The target is the transcription regulator TrmB N-terminal domain-containing protein from Pyrodictium sp.

Target sequence: MSAILQDLIPSSDTGNSEQVRVDRLKCMLKCIFGLSEEEAFVLAYFVLNSEKATVKEISTKIGRNPEVVRRALRKLYAKGLVDRQSYPLRRGGRAYIYSPKPGLVEALTRMCKEINRTLSSVWKVKVC

Starting binder, a nanobody and the first baseline: QVQLVESGGGLVQPGGSLRLSCAASGSTLPFSPWGWYRQAPGKQRELVAHIAYLGSSTYADSVKGRFTISRDNAKNTVYLQMNSLKPEDTAVYYCNEFDVKRSLDGDDLEIVYLSWGQGTQVTVSS

Predicted complex (target, then binder):
Amino acid sequence: MSAILQDLIPSSDTGNSEQVRVDRLKCMLKCIFGLSEEEAFVLAYFVLNSEKATVKEISTKIGRNPEVVRRALRKLYAKGLVDRQSYPLRRGGRAYIYSPKPGLVEALTRMCKEINRTLSSVWKVKVC
Amino acid sequence: QVQLVESGGGLVQPGGSLRLSCAASGSTLPFSPWGWYRQAPGKQRELVAHIAYLGSSTYADSVKGRFTISRDNAKNTVYLQMNSLKPEDTAVYYCNEFDVKRSLDGDDLEIVYLSWGQGTQVTVSS
């Protein structure tokens, strides 16, 4: 996970619970990009893992129906939040392997800083 | 570096129940699935149950209907509720964090075992 992303996700003073980090990141992504719950969850996977992955890998680790994950990835791709590459399968047919868009973490960092600056000056509230 | 600590083992009569816990300290991989395995004396380690990040679980045929795996992601803890215990359930039980990667040819998935605990003994004797 990049150093910029660590600044977006507050260091936990309560321990190393990944559930807290995942929930906060997912909430932020839903609000920033107008994502559904499943889209935000899948995007959070890429933000935290930074490795490219197939639908099968993601669905098996997370424990979600592959069709739900595939639909989320199609929508994320259409929104320009992930990239994909087609590749042939040994048994025939083709599959996609997905990765986060380059610059996503930097964009999230910039948006978080701007939101904090605005709210701190007007509302005296820290959002990110 | 992840440290896994199993607890909850012990001696129980056939038909009894035990609840195993596995607590992780340190950094785990994001979204990692977990498993329980067991090893009886002189036998190979065998799968008991797997659980994905959101709770979807699978079980070995020998324990279906009797054992339940669960997880509390906020506490980095995985549980194994064992009911209707039988003498053949006697073993050292290990928890494990693992990852899932596509195979080299891209058609299948492979399990990559990341961390193992030291184990907790479960003994079922009449």
């Amino acid at each position: 996970m990049s150093a910029i992303l660590q600044d977006l996700i507050p260091s936990s003073d309560t321990g190393n619970s990944e559930q807290v980090r995942v929930d906060r990141l997912k909430c932020m992504l839903k609000c920033i990009f107008g994502l559904s719950e499943e889209e935000a969850f899948v995007l959070a996977y890429f933000v935290l893992n930074s490795e490219k992955a197939t639908v099968k890998e993601i669905s098996t680790k997370i424990g979600r129906n592959p069709e739900v994950v595939r639909r989320a990835l199609r929508k994320l791709y259409a929104k320009g939040l992930v990239d994909r590459q087609s590749y042939p399968l040994r048994r025939g047919g083709r599959a996609y392997i997905y990765s986060p868009k380059p610059g996503l973490v930097e964009a999230l960092t910039r948006m978080c800083k701007e939101i904090n600056r605005t709210l701190s000056s007007v509302w005296k509230v820290k959002v990110c | 570096q992840v440290q896994l600590v199993e607890s909850g083992g012990g001696l129980v009569q056939p038909g009894g129940s035990l609840r195993l816990s596995c607590a992780a300290s340190g950094s785990t991989l994001p979204f990692s699935p977990w498993g329980w395995y067991r090893q009886a004396p002189g036998k190979q380690r065998e799968l008991v149950a797997h659980i994905a990040y959101l709770g979807s679980s699978t079980y070995a045929d020998s324990v279906k209907g009797r054992f339940t795996i669960s997880r509390d992601n906020a506490k980095n803890t995985v549980y194994l509720q064992m009911n209707s215990l039988k003498p053949e359930d006697t073993a050292v039980y290990y928890c494990n964090e693992f990852d899932v990667k596509r195979s080299l040819d891209g058609d299948d998935l492979e399990i990559v075992y990341l961390s193992w605990g030291q184990g907790t003994q479960v003994t079922v004797s009449s």

Everything said here about structure or binding is computed, and no laboratory binding measurement stands behind any of it.

Q: With respect to the target, is the binder variant carrying Y53G, L54I and D99E predicted to bind more tightly than the baseline? Tyr53 and Leu54 sit in CDR2. Tyr53 hydrogen-bonds to the target's Gln19, rests against Phe41 and Ile62, and pairs backbone to backbone with Lys61 and Ile62. Leu54 lies against Phe41, Ile62 and Arg64 and makes its own backbone pairing with Ile62. Asp99, in CDR3, forms a salt bridge with the target's Lys61.

A: No; binding is predicted to be far weaker, and the baseline stays. The modelling settles on no reliable pose, so there are no new contacts to read. Glycine has no side chain to replace the tyrosine ring, which probably hurts, but with three mutations made together the blame can't be assigned.

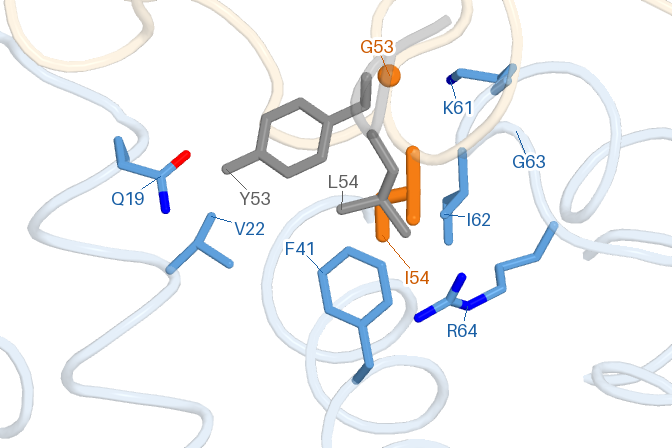
Close-up of Y53G and L54I, the variant laid onto the baseline's pose, with old side chains gray, new ones orange and the target's residues blue (Gln19, Val22, Phe41, Lys61, Ile62, Gly63 and Arg64). Here and below, any dashes link polar atoms that lie close in one sampled model; the text follows the consensus of the predictions, so the two can differ.

Q: Does L54T make this a better binder, by prediction? The leucine in CDR2 lies against the target's Phe41, Ile62 and Arg64, and its backbone pairs with that of Ile62.

A: No, it's predicted to be no different, and the baseline stays. Thr54 keeps every one of those contacts, and its side chain adds hydrogen bonds to the backbone of the target's Ile62 and Gly63. The likely trade is a little greasy surface given up for a little polar bonding.

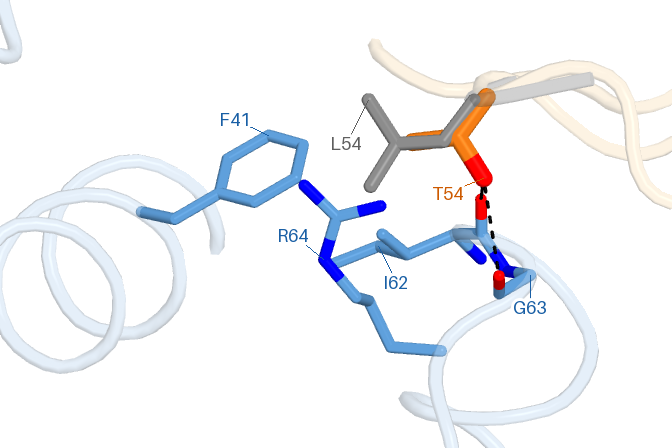
Close-up of L54T, with the target's Phe41, Ile62, Gly63 and Arg64.

Q: Suppose P33L were introduced into the binder. What would happen to its predicted binding? Pro33, in CDR1, rests against the target's Lys61.

A: Probably little change at all, by the model's reckoning, so the baseline stays. Leu33 reaches Thr60 as well as Lys61. Nearby, Phe31 picks up Lys61 but lets go of Leu48, while Tyr53 touches Val22 but loses its backbone pairing with Ile62. The gains and losses appear to cancel out.

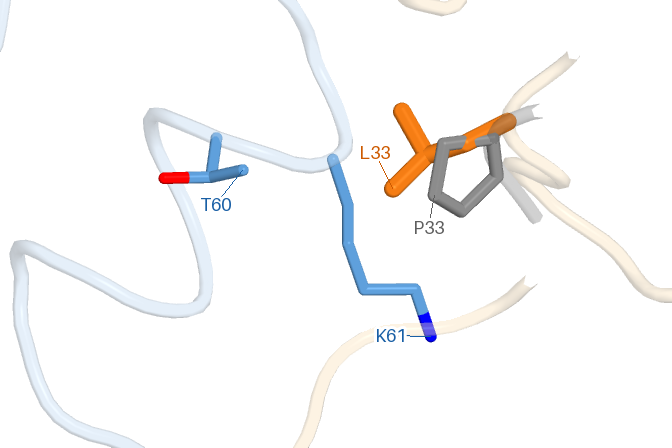
Close-up of P33L, with the target's Thr60 and Lys61.

Q: For the Y53L variant, indicate the direction of any predicted change in binding to the target. Tyr53 is the CDR2 residue that hydrogen-bonds to Gln19, sits against Phe41 and Ile62, and pairs through its backbone with Lys61 and Ile62.

A: Sharply downward: binding is predicted to deteriorate by a large margin, and the baseline stays. No trustworthy pose comes out of the modelling. This mutation stands alone, so the loss belongs to position 53. Leucine is greasy enough for Phe41 and Ile62, but it has neither an aromatic ring nor a hydroxyl that could bond to Gln19, which is a plausible cause.

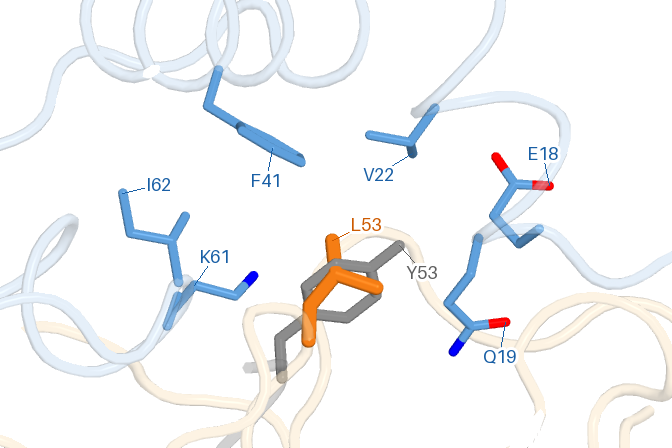
Close-up of Y53L, with the target's Glu18, Gln19, Val22, Phe41, Lys61 and Ile62.

Q: Give me a call on P30I: keep, cut, or indifferent? Pro30, in CDR1, leans on the target's Leu48.

A: Indifferent; predicted binding is flat, and the baseline stays. Ile30 still leans on Leu48 and now touches Glu18 too. One greasy side chain replaces another, and the extra contact is with a charged residue that a hydrocarbon probably gains little from touching.

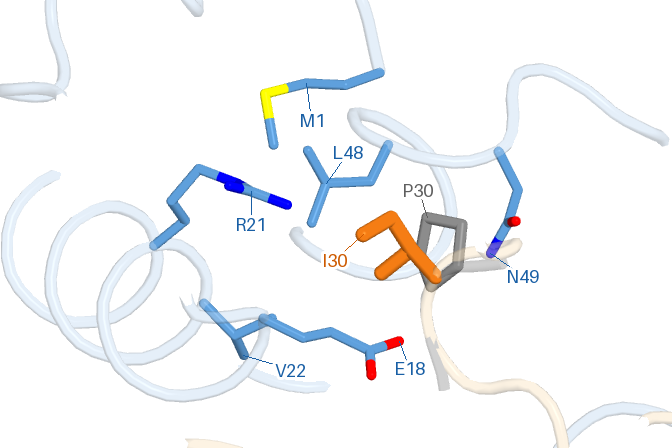
Close-up of P30I, with the target's Met1, Glu18, Arg21, Val22, Leu48 and Asn49.

Q: Is the L54H variant predicted to be worse at binding the target than the baseline? Leu54 is the CDR2 residue lying against Phe41, Ile62 and Arg64, with a backbone pairing to Ile62.

A: Yes, it is predicted to be worse, and the baseline stays. His54 holds on to all of those contacts and even gains a hydrogen bond to the target's Arg64, yet the neighboring Tyr53 loses its backbone pairing with Ile62. Histidine can also carry a positive charge, which would be unwelcome beside an arginine; that may be why it fares worse here than threonine does.

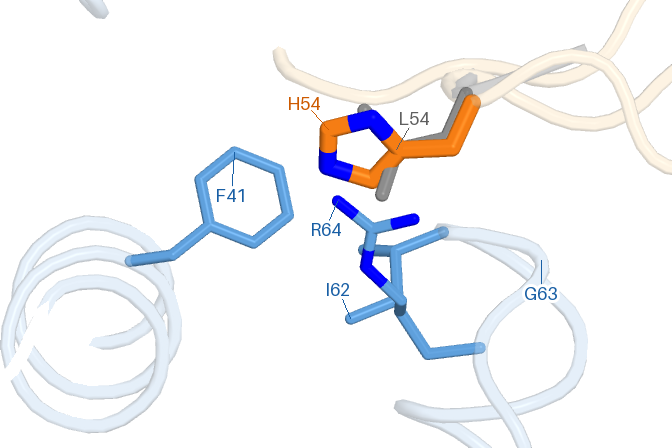
Close-up of L54H, with the target's Phe41, Ile62, Gly63 and Arg64.

Q: With respect to the target, is the binder variant with G26V, P33D and D105L predicted to bind more tightly than the baseline? Gly26, in CDR1, only grazes the target's Asn16. Pro33, also in CDR1, rests against Lys61. Asp105, in CDR3, touches Arg90 and forms a salt bridge with it.

A: No; the prediction is much weaker binding, and the baseline stays. Again no dependable pose emerges. Leucine can't form a salt bridge with Arg90, so D105L is a reasonable suspect, but nothing here separates it from the other two mutations.

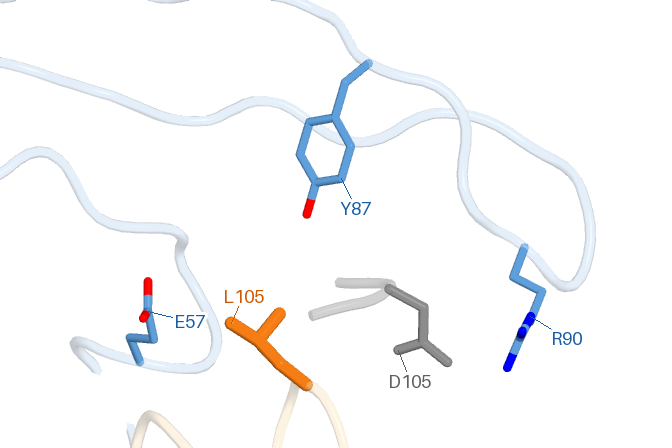
Close-up of D105L, the variant laid onto the baseline's pose, with the target's Glu57, Tyr87 and Arg90.

Q: Does Y53S make this a better binder, by prediction? The tyrosine in CDR2 bonds to Gln19, sits against Phe41 and Ile62, and pairs through its backbone with Lys61 and Ile62.

A: No, a far worse one by prediction, so the baseline stays. Ser53 keeps only the backbone pairing with Lys61. Over in CDR3, Asp107 also loses its side-chain hydrogen bond to the backbone of the target's Arg91. Serine keeps a hydroxyl but has no ring, so the missing aromatic surface is the likely problem. Leucine's failure at the same position suggests that greasy bulk alone isn't enough either.

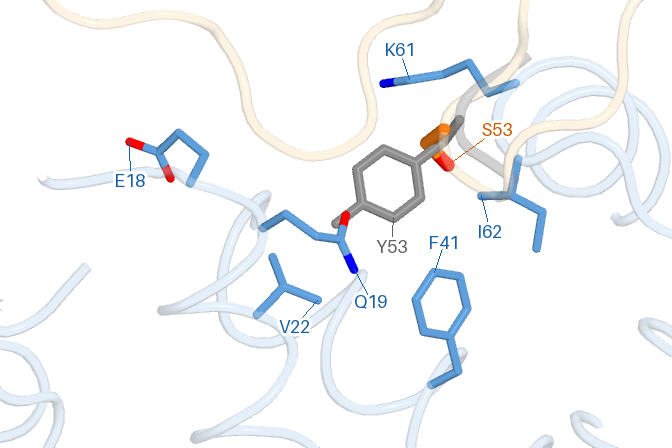
Close-up of Y53S, with the target's Glu18, Gln19, Val22, Phe41, Lys61 and Ile62.

Q: Suppose L54I, K101S and L109Q were introduced into the binder together. What would happen to its predicted binding? Leu54 covers Phe41, Ile62 and Arg64 from CDR2. In CDR3, Lys101 forms a salt bridge with the target's Glu51, and Leu109 lies against Lys56, Glu57 and Thr60.

A: It would probably weaken a great deal, the model says, and the baseline stays. The modelled complex has no reliable pose. Serine can't supply the charge that pairs with Glu51, and glutamine is more polar than leucine. Either could matter, but the round doesn't tell them apart.

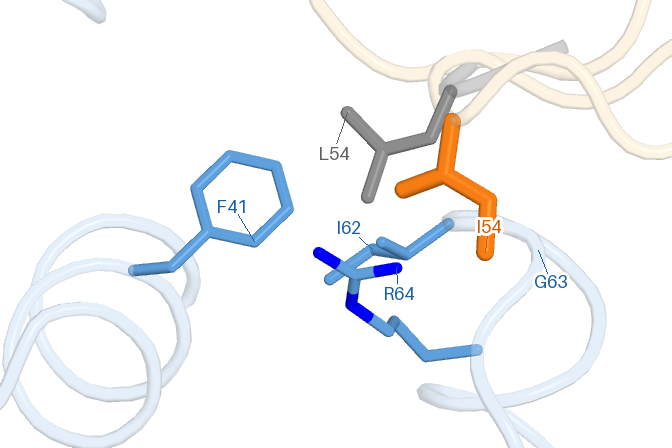
Close-up of L54I, the variant laid onto the baseline's pose, with the target's Phe41, Ile62, Gly63 and Arg64.

Q: For the variant with T28I, S32N and S56K, indicate the direction of any predicted change in binding to the target. Thr28, in CDR1, just brushes Glu18. Ser32, also in CDR1, has no lasting contact with the target. Ser56, in CDR2, rests against Gly63.

A: Upward: binding is predicted to improve, and this variant becomes the new baseline. Asn32 now hydrogen-bonds to the target's Lys61, Ile28 brushes Arg21, and Lys56 still rests against Gly63. Tyr53 loses its backbone pairing with Ile62. The new bond from Asn32 is the clearest gain, but the credit has to be shared among the three.

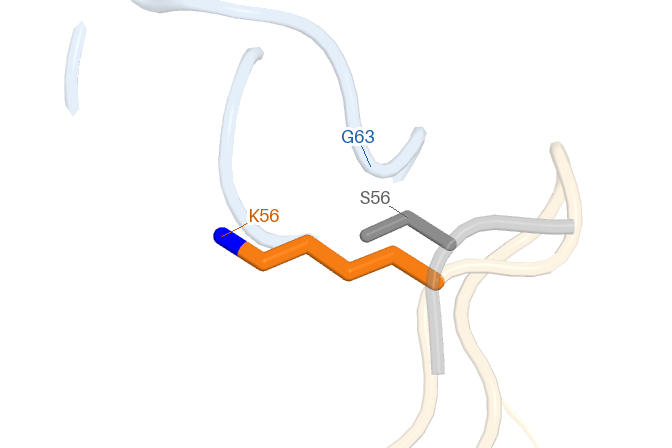
Close-up of S56K, with the target's Gly63.

Q: Give me a call on L54I, R102K and D105A together: keep, cut, or indifferent? Leu54 has its usual place over Phe41, Ile62 and Arg64. Arg102, in CDR3, forms a salt bridge with the target's Glu57, touches Glu57 and Ile97, and bonds to Glu57 through its backbone. Asp105 forms a salt bridge with Arg90.

A: Cut; binding is predicted to worsen, and the baseline stays. Ile54 keeps its predecessor's contacts and adds Gly63, and Tyr53 regains its pairing with Ile62. Lys102 keeps the backbone bond to Glu57 but not the salt bridge, and touches Tyr87 instead. Ala105 has no lasting contact. Two lost salt bridges are a likely cause, though their shares can't be separated.

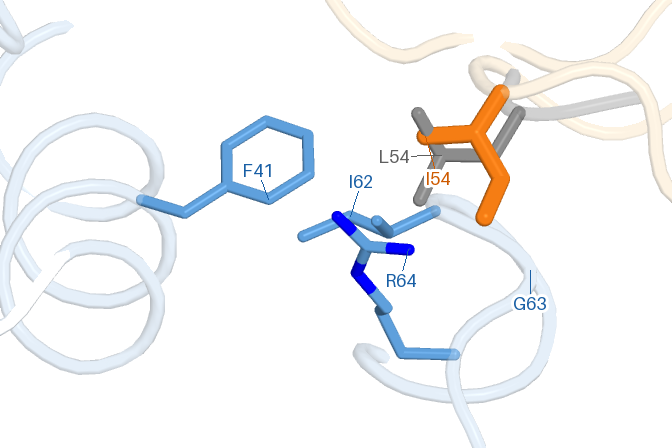
Close-up of L54I, with the target's Phe41, Ile62, Gly63 and Arg64.

Q: Is the variant with G26T, L29Y and L54N predicted to be worse at binding the target than the baseline? Gly26 and Leu29, both in CDR1, make only glancing contact with Asn16 and Glu18 respectively. Leu54 is the CDR2 residue against Phe41, Ile62 and Arg64.

A: Yes, it is predicted to be much worse, and the baseline stays. There is no pose firm enough to interpret. Asparagine is a poor match for the greasy Phe41 and Ile62, which may contribute, but the three mutations aren't tested apart.

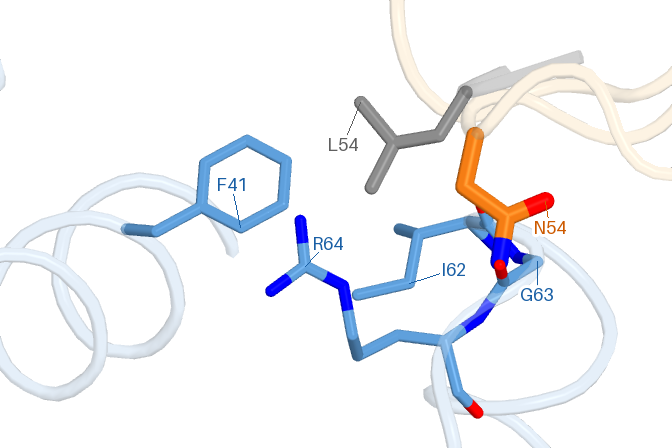
Close-up of L54N, the variant laid onto the baseline's pose, with the target's Phe41, Ile62, Gly63 and Arg64.

Q: With respect to the target, is the D99M variant of the binder predicted to bind more tightly than the baseline? Asp99, in CDR3, touches the target's Lys61 and forms a salt bridge with it, although the like-charged Glu51 is also close by.

A: No; binding is predicted to be far weaker, and the baseline stays. The modelling finds no reliable pose. Since this is a single mutation, the loss can be laid at position 99. Methionine is uncharged, so it can't form a salt bridge with Lys61, and that is the likely reason.

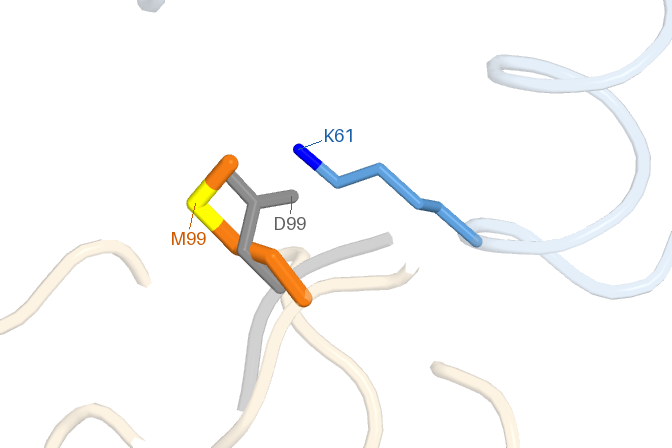
Close-up of D99M, the variant laid onto the baseline's pose, with the target's Lys61.

Q: Do D107E, D108L and L109I together make this a better binder, by prediction? All three sit in CDR3. Asp107 bonds through its backbone to Lys56, bonds through its side chain to the backbone of Arg90 and Arg91, and touches Leu89 and Arg90. Asp108 merely skims Lys56. Leu109 lies against Lys56, Glu57 and Thr60.

A: No, a much worse one by prediction, and the baseline stays. The binder shifts in the model, and none of the three new residues keeps a steady contact with the target. Val100 also comes away from Lys61, and Arg102 from Ile97. Even the mild swaps, D107E and L109I, change side-chain size or shape, but which mutation sets off the shift is unknown.

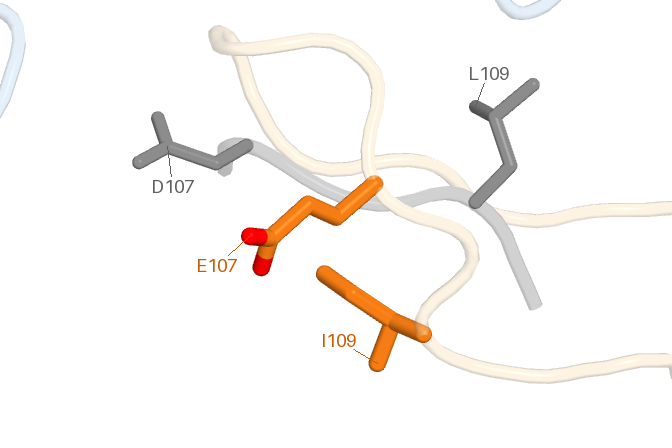
Close-up of D107E and L109I, the old binder laid onto the new pose, with no target residue close enough to be drawn.

Q: Suppose N32Y, L54T and R102H were introduced into the binder. What would happen to its predicted binding? Asn32 hydrogen-bonds to Lys61, Leu54 covers Phe41, Ile62 and Arg64, and Arg102 holds Glu57 by salt bridge and backbone bond while touching Ile97.

A: It would probably weaken badly, according to the prediction, so the baseline stays. The pose moves. Tyr32 bonds to Asn49 instead of Lys61, and Thr54 loses all steady contact. His102 keeps its backbone bond to Glu57 and touches Lys56, but the salt bridge is gone. Leu104 gains Tyr87, and Leu109 loses Glu57. L54T is neutral alone in the starting design, so tyrosine's added bulk at position 32 is one suspect, not an established cause.

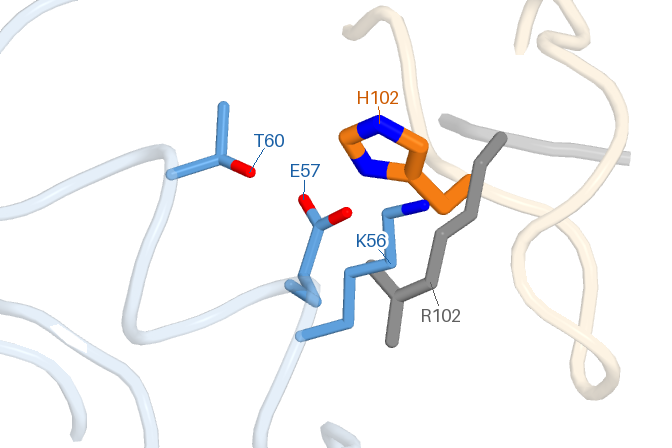
Close-up of R102H, the old binder laid onto the new pose, with the target's Lys56, Glu57 and Thr60.

Q: For the variant with N32A, R102H and S103R, indicate the direction of any predicted change in binding to the target. Asn32 bonds to Lys61, and Arg102 has its salt bridge and backbone bond to Glu57. Ser103, next along in CDR3, has no steady contact.

A: No directional change is predicted, and the baseline stays. Ala32 and Arg103 touch nothing steadily. His102 keeps the backbone bond to Glu57, hydrogen-bonds to Thr54, and rests against Thr54, Lys56 and Glu57. Leu104 reaches Tyr87, Asp107 gains a salt bridge with Lys56, and Leu109 loses Glu57. The new polar contacts probably make up for the lost ones.

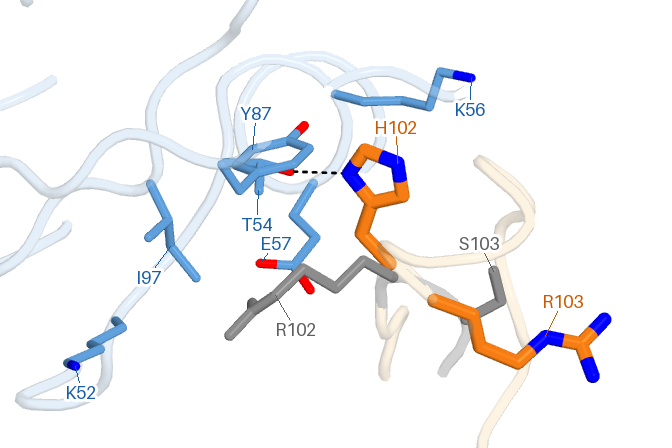
Close-up of R102H and S103R, with the target's Lys52, Thr54, Lys56, Glu57, Tyr87 and Ile97.

Q: Give me a call on A52I: keep, cut, or indifferent? Ala52, in CDR2, lightly skims the target's Thr60, Lys61, Ile62 and Gly63.

A: Cut; binding is predicted to worsen by a large margin, and the baseline stays. Ile52 presses on Gly63, but its neighbors pay for it: Pro33 loses Lys61, and Tyr53 loses both its backbone pairing with Lys61 and its contact with Ile62, gaining only Val22. The extra bulk probably crowds a spot that suits a small residue.

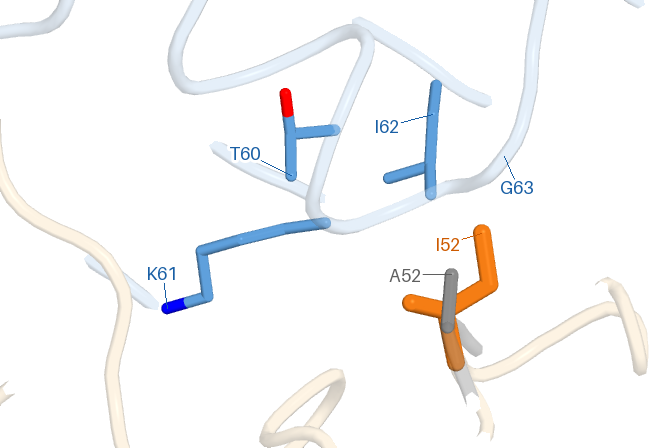
Close-up of A52I, with the target's Thr60, Lys61, Ile62 and Gly63.

Q: Is the W34K variant predicted to be worse at binding the target than the baseline? Trp34, in CDR1, only skims the target's Glu18.

A: No, it is predicted to be better, and it becomes the new baseline. Lys34 skims Glu18 just as lightly. Pro30 gains Arg21, and Arg102 loses Ile97. A positive charge near Glu18 may help, but contacts this faint don't really explain the gain.

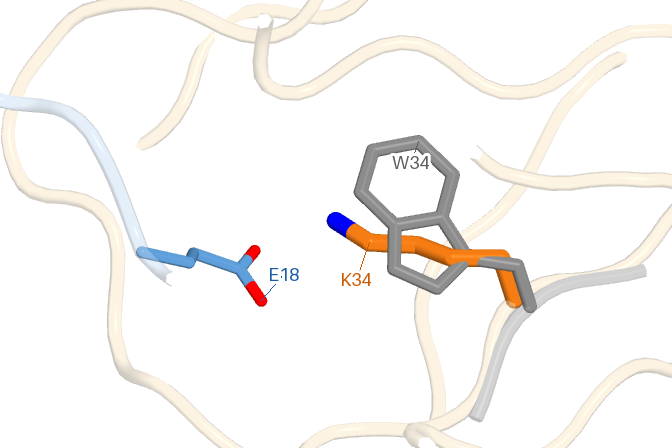
Close-up of W34K, with the target's Glu18.

The last baseline is the best design overall. It carries T28I, S32N, W34K and S56K, and is predicted to bind far better than the starting binder.

Final binder: QVQLVESGGGLVQPGGSLRLSCAASGSILPFNPKGWYRQAPGKQRELVAHIAYLGKSTYADSVKGRFTISRDNAKNTVYLQMNSLKPEDTAVYYCNEFDVKRSLDGDDLEIVYLSWGQGTQVTVSS

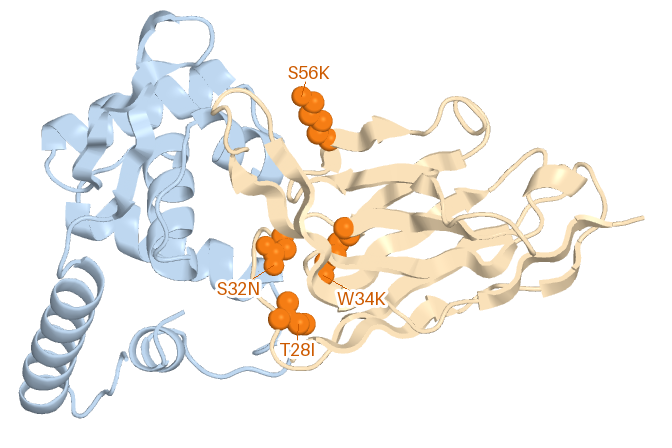
The whole final complex, with the target pale blue, the binder pale orange, and the side chains that differ from the start shown as orange spheres.

Q: What does this target want from a binder?

A: The predictions favor an aromatic, greasy core flanked by charges opposite to the target's. Phe31, never mutated here, rests against Val22, Phe41, Ala44, Tyr45 and Leu48. Tyr53 looks close to essential: leucine and serine each fail alone. Position 54 accepts leucine or threonine in the starting design, while histidine is worse. Position 52 favors something small.

Around that core, a negative charge at 99 is favored to meet Lys61. Asp105 and Asp107 face Arg90 and Arg91 and seem worth keeping, though they are changed only in company. The same doubt covers Lys101 opposite Glu51 and Leu109 against Lys56, Glu57 and Thr60. Arg102 pairs with Glu57, yet one group containing histidine there holds level, so it looks less strict. Positions 30 and 33 each tolerate a swap from proline to another greasy residue. Lysine at 34 is favored, as are Ile28, Asn32 and Lys56 as a group, though alanine at 32 holds level in company.

What the predictions advise against is removing the ring at 53, adding bulk at 52, or dropping the charge at 99.